The target is FliS from Chryseomicrobium aureum, a flagellar export chaperone. The design that was edited against it was a helical minibinder of 86 residues.

Target sequence: MYNASQIYQTNAVQTASPQELSLMLYNGCLKFIKLASRALEEKNIEQKHIHLVKAQAIITQFRITLDMDIPISKDLDALYMFINEKLIEANTTNNQETLALAEDLVRELRDTWKTMMTGTVTV

Starting binder: SDEENKKFLEFFKKKVEESDDEDAETFLAVVIMLGLLMGISADQIKDVFGLSDEKYKDLLDNVDKDKAFDFIGEFQKGVEEFKALQ

Modelled complex:
């Protein structure tokens, strides 16, 4: 077992790792969903659509990068497909509850990913 | 494979060269970031694009993330185009 100080410093230095890039994408997706939600509150359907298309592109990118030879990837792919279905549904129906569901799922993925990036401290 | 990765990167090098000057660095940064996420090594990326370690780090550190997100769709179209050529 290695000490937490060494792990923390190593993780803080690395800015271009695949793990950090994934976190950036999750945060970007959440940002666009939040902007879409605000646009709906303001009745700005054009901006809502623009933001949701960007959110969907990020989720599609995660699906593209999956290594399907890894067992968990099938479950992740199904979850990404479901999230995109909800983003499309929210975009078509202007439904805030559907959008909030998609946001909650993406936030759970982001938080899980963030924990895995720092999990060597608690494991 | 390293050969497949090289062909992939050469394809996108051409796409970056075809980009408007205003967008080229942002698109290049997107190609680098998504290539890394797809498992392509930093060394191979730097070699194909002719990037010094300093320029590589500068591109990734200074990319406008909001603008970069606009290029994910273009990257995805390029991936499909590349697959069709194989």
């Amino acid at each position: 077992m290695y000490n937490a100080s060494q792990i923390y410093q190593t993780n803080a230095v690395q800015t271009a790792s695949p793990q950090e890039l994934s976190l950036m994408l999750y945060n970007g997706c959440l940002k666009f969903i939040k902007l879409a939600s605000r646009a709906l509150e303001e009745k700005n359907i054009e901006q809502k659509h623009i933001h949701l298309v960007k959110a969907q592109a990020i989720i599609t990118q995660f699906r593209i990068t999956l290594d399907m030879d890894i067992p968990i990837s099938k479950d992740l792919d199904a979850l990404y497909m479901f999230i995109n279905e909800k983003l499309i549904e929210a975009n078509t129906t202007n439904n805030q509850e559907t959008l909030a569901l998609a946001e909650d799922l993406v936030r759970e993925l982001r938080d899980t990913w963030k924990t895995m990036m720092t999990g060597t401290v608690t494991v | 494979s390293d050969e497949e990765n090289k062909k992939f990167l050469e394809f996108f090098k051409k796409k970056v060269e075809e980009s408007d000057d205003e967008d080229a660095e942002t698109f290049l940064a997107v190609v680098i970031m998504l290539g890394l996420l797809m498992g392509i090594s930093a060394d191979q990326i730097k070699d194909v694009f002719g990037l010094s370690d300093e320029k590589y780090k500068d591109l990734l550190d200074n990319v406008d993330k909001d603008k970069a997100f606009d290029f994910i769709g273009e990257f995805q179209k390029g991936v499909e185009e590349f697959k069709a050529l194989q």

The site on FliS was mostly helical. One stretch offered a largely nonpolar surface through P18, L21, M24, L25, G28 and F32, and another contributed A57, I58, Q61, I64 and T65. The target's K31 and K54 supplied positive charge. The binder met this surface mainly with its second and fifth helices.

All structures and binding effects here are model predictions, and experiments might show something different. Each step was made on the running best, initially the starting binder, and every edited position is the binder's.

## Step 1: L37→I + M38→T

In helix 2, L37 lay against the target's P18, S22 and T65, and M38 also touched T65. Predicted binding strength for this variant was lower than for the running best. It had no reliable placement on FliS, so its contacts were unknown. Both new side chains branch next to the backbone, which may have cost reach and helix stability.

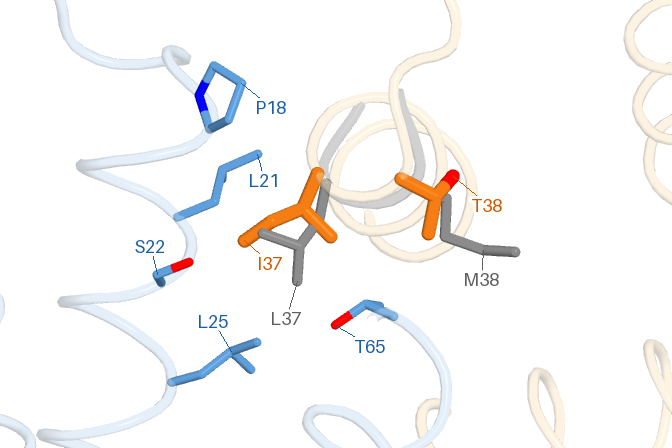
L37→I + M38→T laid onto the earlier pose near the target's P18, S22 and T65, with old side chains gray, new ones orange and target residues blue. Each close-up shows one of several predicted models, with close polar atoms joined by dashes; the text follows the consensus of the predictions, so the two can differ.

## Step 2: D66→E + F75→I

In helix 5, D66 formed a salt bridge with the target's K31, and F75 rested on the target's Q61. With these edits built in, FliS was expected to find the binder a looser partner. No dependable pose emerged. Glutamate keeps the charge but moves it outward, while isoleucine lacks a broad ring, so either could have disturbed the fit.

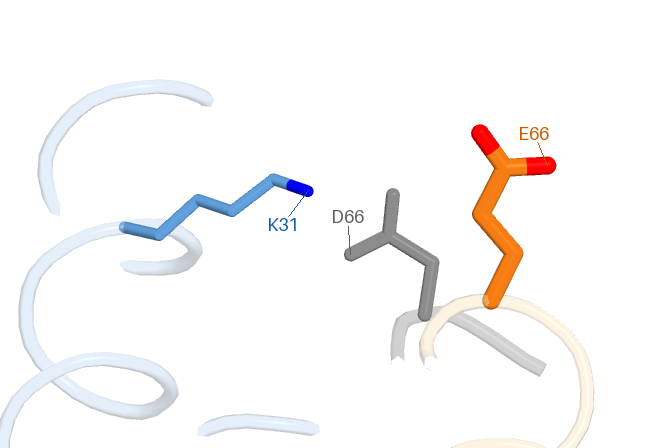
D66→E laid onto the earlier pose beside the target's K31.

## Step 3: M38→R + K65→M + Q76→I

M38 touched the target's T65, and K65 lay on its M24. Q76 hydrogen-bonded to the target's Q61 and A57 backbone, and also touched I64. The computed consequence was weakened binding, with the binder's position left uncertain. Isoleucine cannot make glutamine's side-chain hydrogen bonds, and arginine brought charge to a packing position, so there was more than one plausible cause.

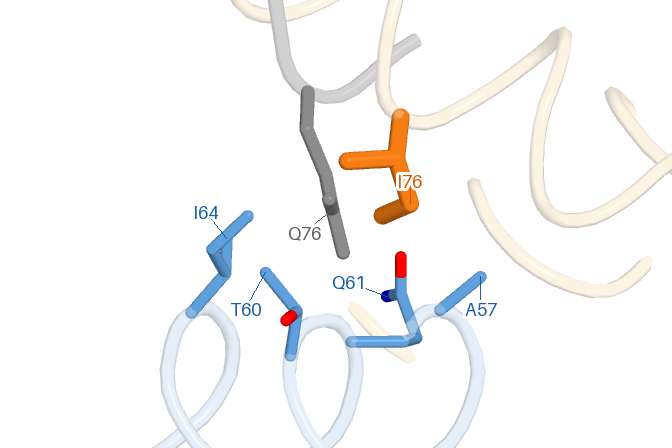
Q76→I with the target's A57, T60, Q61 and I64.

## Step 4: T26→V + K65→E + F71→Q

T26 in helix 2 and F71 in helix 5 had no lasting contact with FliS, while K65 lay on the target's M24. Predicted binding strength was far higher than for the running best, and all three edits were carried forward.

E65 still touched M24, V26 and Q71 stayed off the target, and the binder's M38 gained contact with the target's I64. Replacing a positive charge with a negative one may have suited a site bearing lysines, though E65 showed no salt bridge. The other edits could equally have acted through the binder's fold.

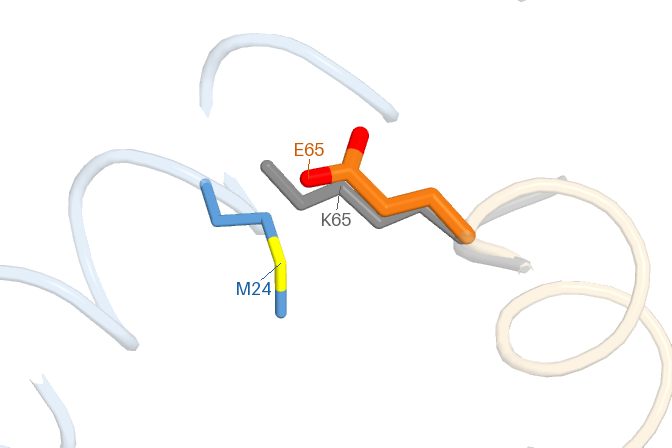
K65→E beside the target's M24.

## Step 5: L34→N + D61→R + I72→F

L34 in helix 2 rested on the target's Q61, and I72 in helix 5 on its A57. The binder's D61, in helix 4, only grazed the target's Q14 and T15. FliS was predicted to find this variant a much looser partner, and no convincing complex formed. Phenylalanine may have crowded the space over A57, but asparagine's poor fit to helices and the charge reversal were also candidates.

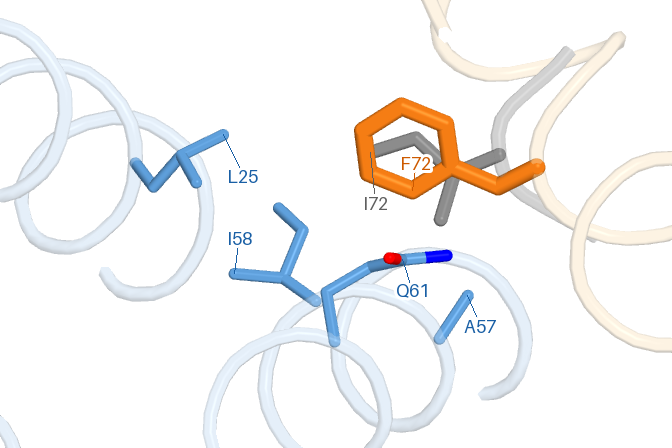
I72→F with the target's L25, A57, I58 and Q61.

## Step 6: G35→T + G73→P

Neither G35 in helix 2 nor G73 in helix 5 touched FliS consistently. The modelled consequence was strengthened binding, and this variant became the running best.

T35 remained off the target, P73 brushed the target's A57, and the binder's M38 regained a contact with the target's T65. These small changes hardly explained the gain. Replacing flexible glycines may have steadied the binder's shape, although proline usually disrupts a helix.

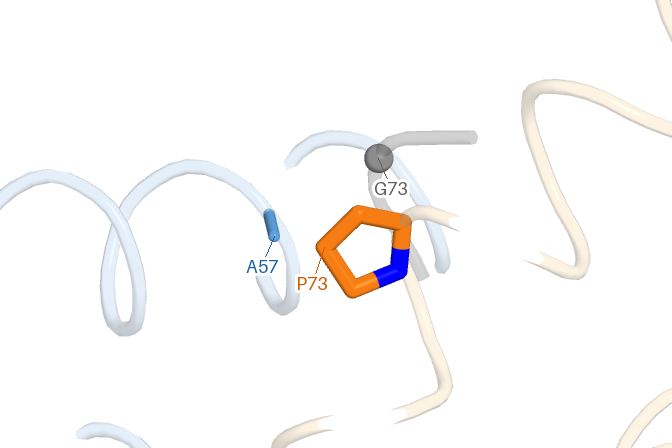
G73→P beside the target's A57.

## Step 7: D47→E + Q76→R

D47 in helix 3 had no regular target contact. Q76 still hydrogen-bonded to the target's Q61 and A57 backbone and lay against I64. Binding strength was computed to be far lower than for the running best, without a trustworthy pose. The edit at 76 was the likelier cause, since arginine is longer than glutamine and its side chain cannot accept a hydrogen bond.

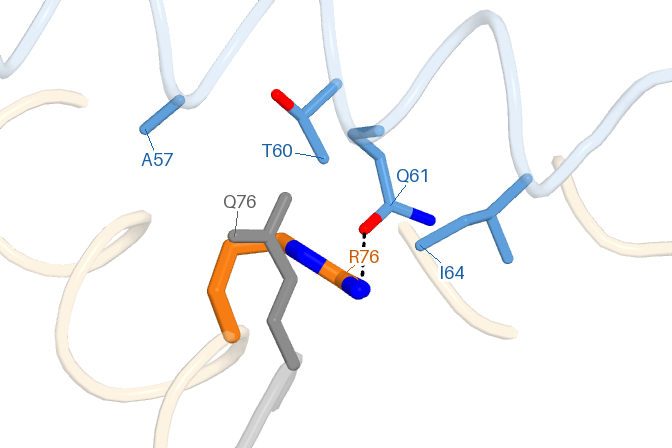
Q76→R with the target's A57, T60, Q61 and I64.

## Step 8: L34→F + D61→E

L34 rested on the target's Q61, while the binder's D61 now skimmed the target's Q9. With this pair, FliS was expected to find the binder a much looser partner.

F34 reached the target's L25 as well as Q61, and the binder's E61 grazed the target's T15. Wider contact therefore did not mean better predicted binding. The ring may have been too bulky here, though its effect was not separated from that of D61→E.

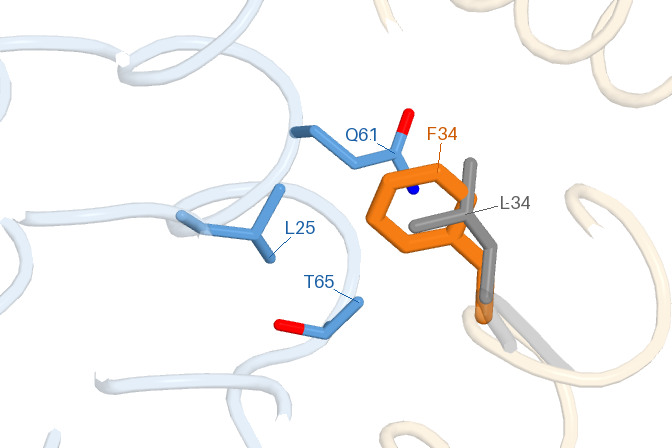
L34→F with the target's L25, Q61 and T65.

## Step 9: L36→R + Q76→R

L36 in helix 2 lay on the target's L21, and Q76 held its hydrogen bonds to the target's A57 and Q61. The predicted consequence was greatly weakened binding, with no settled placement. Arginine at 76 had now fared badly with two different companions, which strengthened the case against it. A charge facing the nonpolar L21 may have added to the loss.

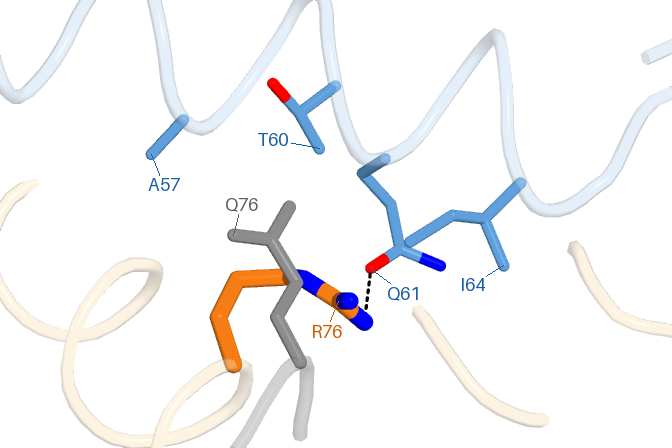
Q76→R shown against the target's A57, T60, Q61 and I64.

## Step 10: M33→W + F69→E

M33 in helix 2 touched the target's L21 and M24. F69 in helix 5 sat among the target's M24, L25, G28, F32 and I58. Modelled binding strength fell far below that of the running best, and the variant could not be placed reliably. Glycine has no side chain, so G28 probably left a hollow for the ring, where a charged glutamate would be costly to bury. Tryptophan may also have been too large at 33.

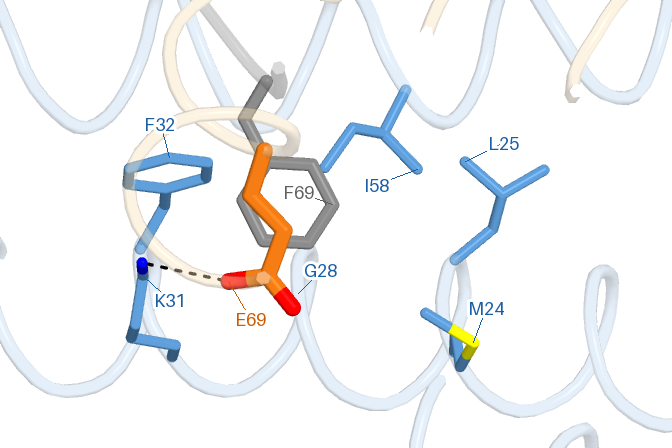
F69→E among the target's M24, L25, G28, K31, F32 and I58.

## Step 11: D66→S + I72→K

D66 paired with the target's K31, and I72 covered its A57. FliS was predicted to find the edited binder a much looser partner, and the arrangement of the complex was unresolved. Serine cannot form the salt bridge, and lysine put a charge at a nonpolar contact. Together they also made helix 5 more positive, which probably suited the target's lysines poorly.

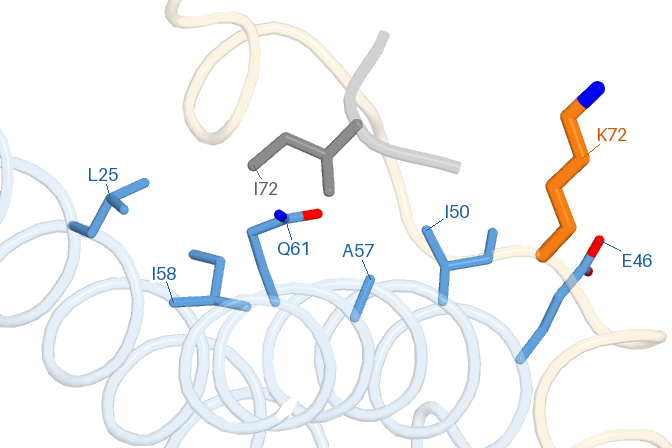
I72→K laid onto the earlier pose near the target's L25, A57, I58 and Q61.

## Step 12: K46→P + E65→D

K46 in helix 3 made no persistent target contact, and E65 lay on the target's M24. The computed consequence was weakened binding.

D65 still touched M24 and P46 stayed off the target, but the binder's M38 lost the target's T65, and its F69 lost the target's I58. Both new residues favor helices less than those they replaced, so a shift in the binder's shape may have loosened the packing elsewhere.

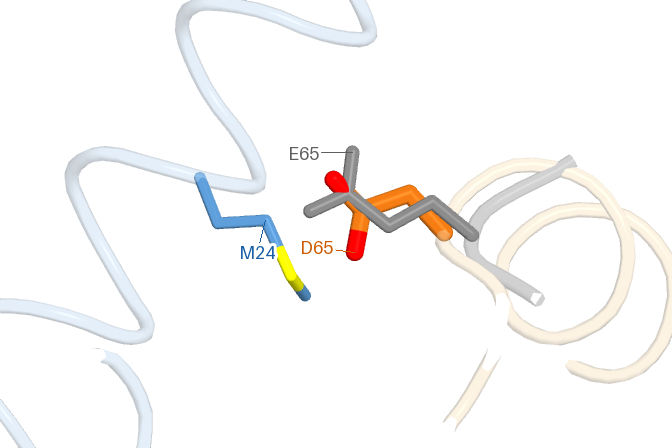
E65→D beside the target's M24.

## Step 13: M33→Q + D70→E

M33 lay against the target's L21 and M24, while D70 in helix 5 formed a salt bridge with its K54. Predicted binding strength was far lower than for the running best, and no pose was credible. Glutamine resembles methionine in size but is polar, a likely mismatch for this greasy patch. The longer acid at 70 may also have met K54 less well.

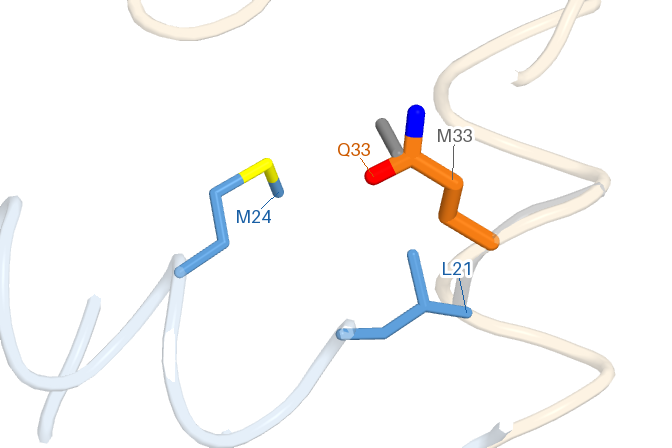
M33→Q laid onto the earlier pose near the target's L21 and M24.

## Step 14: L34→S + K67→E

L34 rested on the target's Q61, and K67 in helix 5 had no stable contact with FliS. With these edits, the target was expected to find the binder a tighter partner, and both were carried forward.

S34 hydrogen-bonded to the target's Q61, while E67 stayed off the target. The binder's F75 gained the target's I64, whereas Q76 lost that contact and L37 lost the target's S22. A small hydroxyl side chain may have suited the amide of Q61 better than leucine did. The added negative charge could also have helped from a distance.

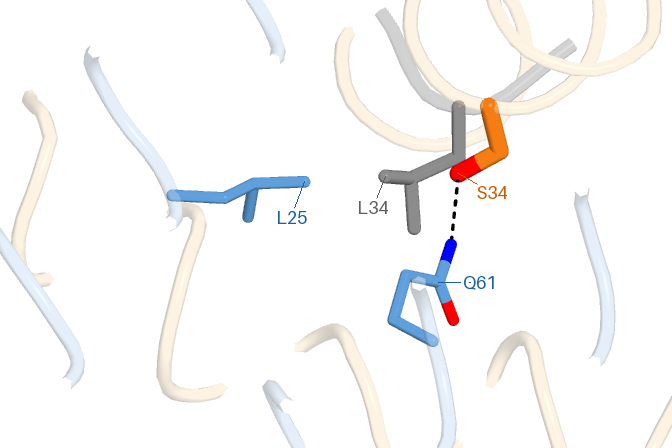
L34→S with the target's L25 and Q61.

## Step 15: L36→H + F75→R

L36 touched the target's L21, and F75 now spanned its Q61 and I64. The modelled consequence was greatly weakened binding, with no well-defined complex. Both edits replaced nonpolar packing residues with polar ones, which probably gave up favorable burial against L21 and I64.

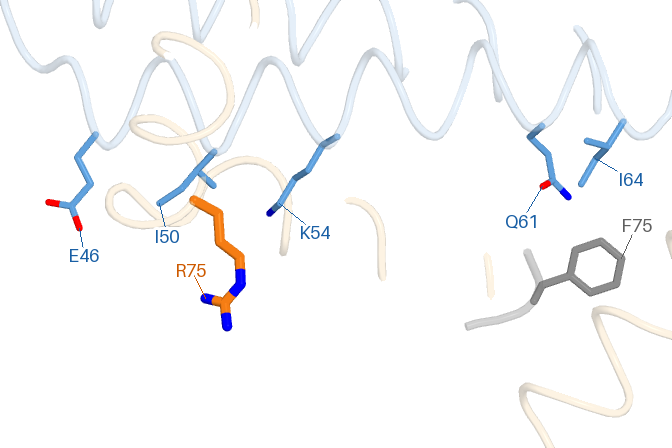
F75→R laid onto the earlier pose, with the target's K54, Q61 and I64 among the residues drawn.

## Step 16: M38→E + F75→R

M38 lay on the target's I64 and T65, and F75 on its Q61 and I64. Computed binding strength was far below that of the running best, and the binder's position was again uncertain. Both edits brought charge to the hydrophobic I64, a plausible reason for the loss. Arginine at 75 had now accompanied two large predicted drops, though it was never tested alone.

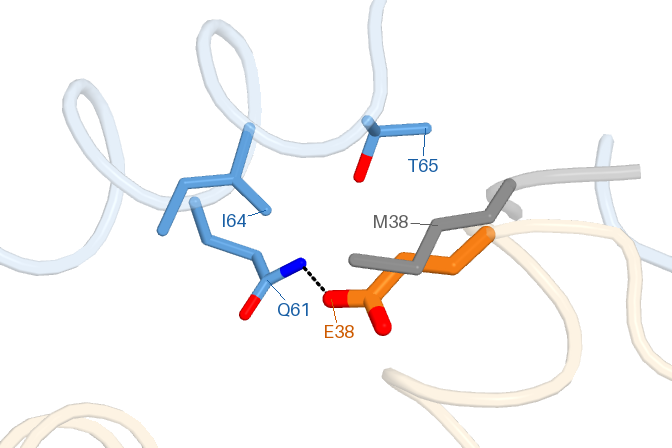
M38→E with the target's Q61, I64 and T65.

## Step 17: S34→L + E65→K

S34 hydrogen-bonded to the target's Q61, and E65 touched its M24. These edits restored the starting residues at both positions. FliS was predicted to find the result a much looser partner.

L34 lay against Q61 without the hydrogen bond, and K65 still touched M24. The binder's F69, I72 and F75 lost the target's I58, Q61 and I64, respectively, suggesting that helix 5 sat less snugly. This supported S34 and E65 as a pair without showing which mattered more.

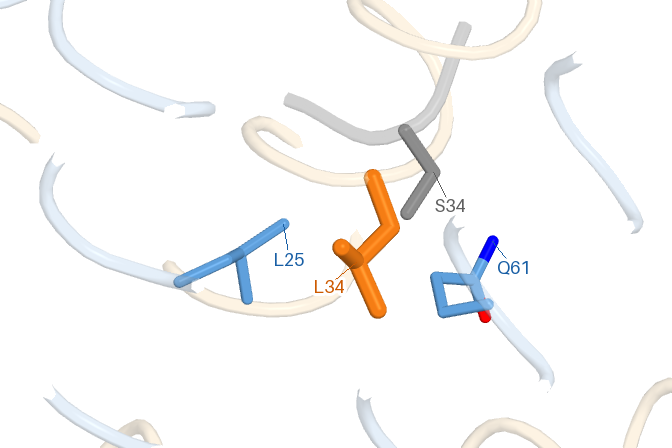
S34→L with the target's L25 and Q61.

## Step 18: M33→N + F75→V

M33 touched the target's L21, and F75 covered its Q61 and I64. The predicted consequence was greatly weakened binding, and no reliable pose was found. Both replacements are smaller and asparagine is polar, so they probably left these surfaces poorly covered.

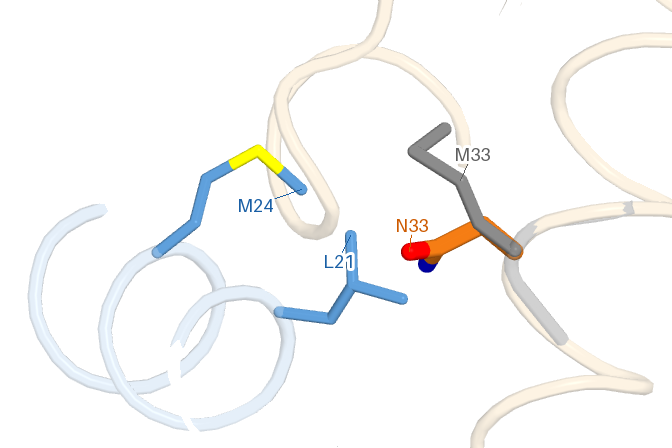
M33→N laid onto the earlier pose near the target's L21 and M24.

## What FliS wants from a binder

The best design overall came from step 14 and carried T26→V + L34→S + G35→T + K65→E + K67→E + F71→Q + G73→P. It was predicted to bind far better than the start, with a confidently modelled interface.

Final binder: SDEENKKFLEFFKKKVEESDDEDAEVFLAVVIMSTLLMGISADQIKDVFGLSDEKYKDLLDNVDEDEAFDQIPEFQKGVEEFKALQ

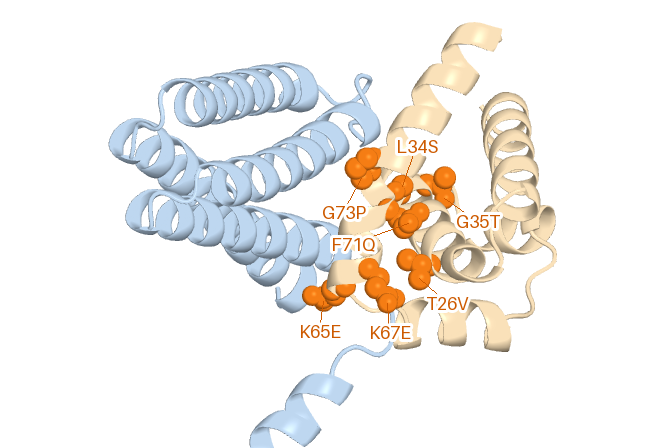
The final complex, with the target pale blue, the binder pale orange and side chains that differ from the start shown as orange spheres.

Because edits always came in groups, the preferences of single positions remain inferences. The predictions favored a nonpolar core, with the binder's F69 set among the target's M24, L25, G28, F32 and I58. The binder's M33, L36 and L37 covered the target's L21, and its M38, I72 and F75 covered the stretch from the target's A57 to T65. The binder's L60 added a contact with the target's A16.

Around that core, the predictions favored aspartates at binder positions 66 and 70, facing the target's K31 and K54, and glutamate at 65 beside the target's M24. They also favored a small serine at binder position 34 and glutamine at 76, both hydrogen-bonding to the target's Q61, with the glutamine also reaching the A57 backbone.

The changes to avoid, by these predictions, were charged or polar residues in the nonpolar core, marked changes in size or branching there, extra positive charge on helix 5, and replacement of Q76. Even lengthening the salt-bridging aspartates appeared only in variants predicted to bind less well.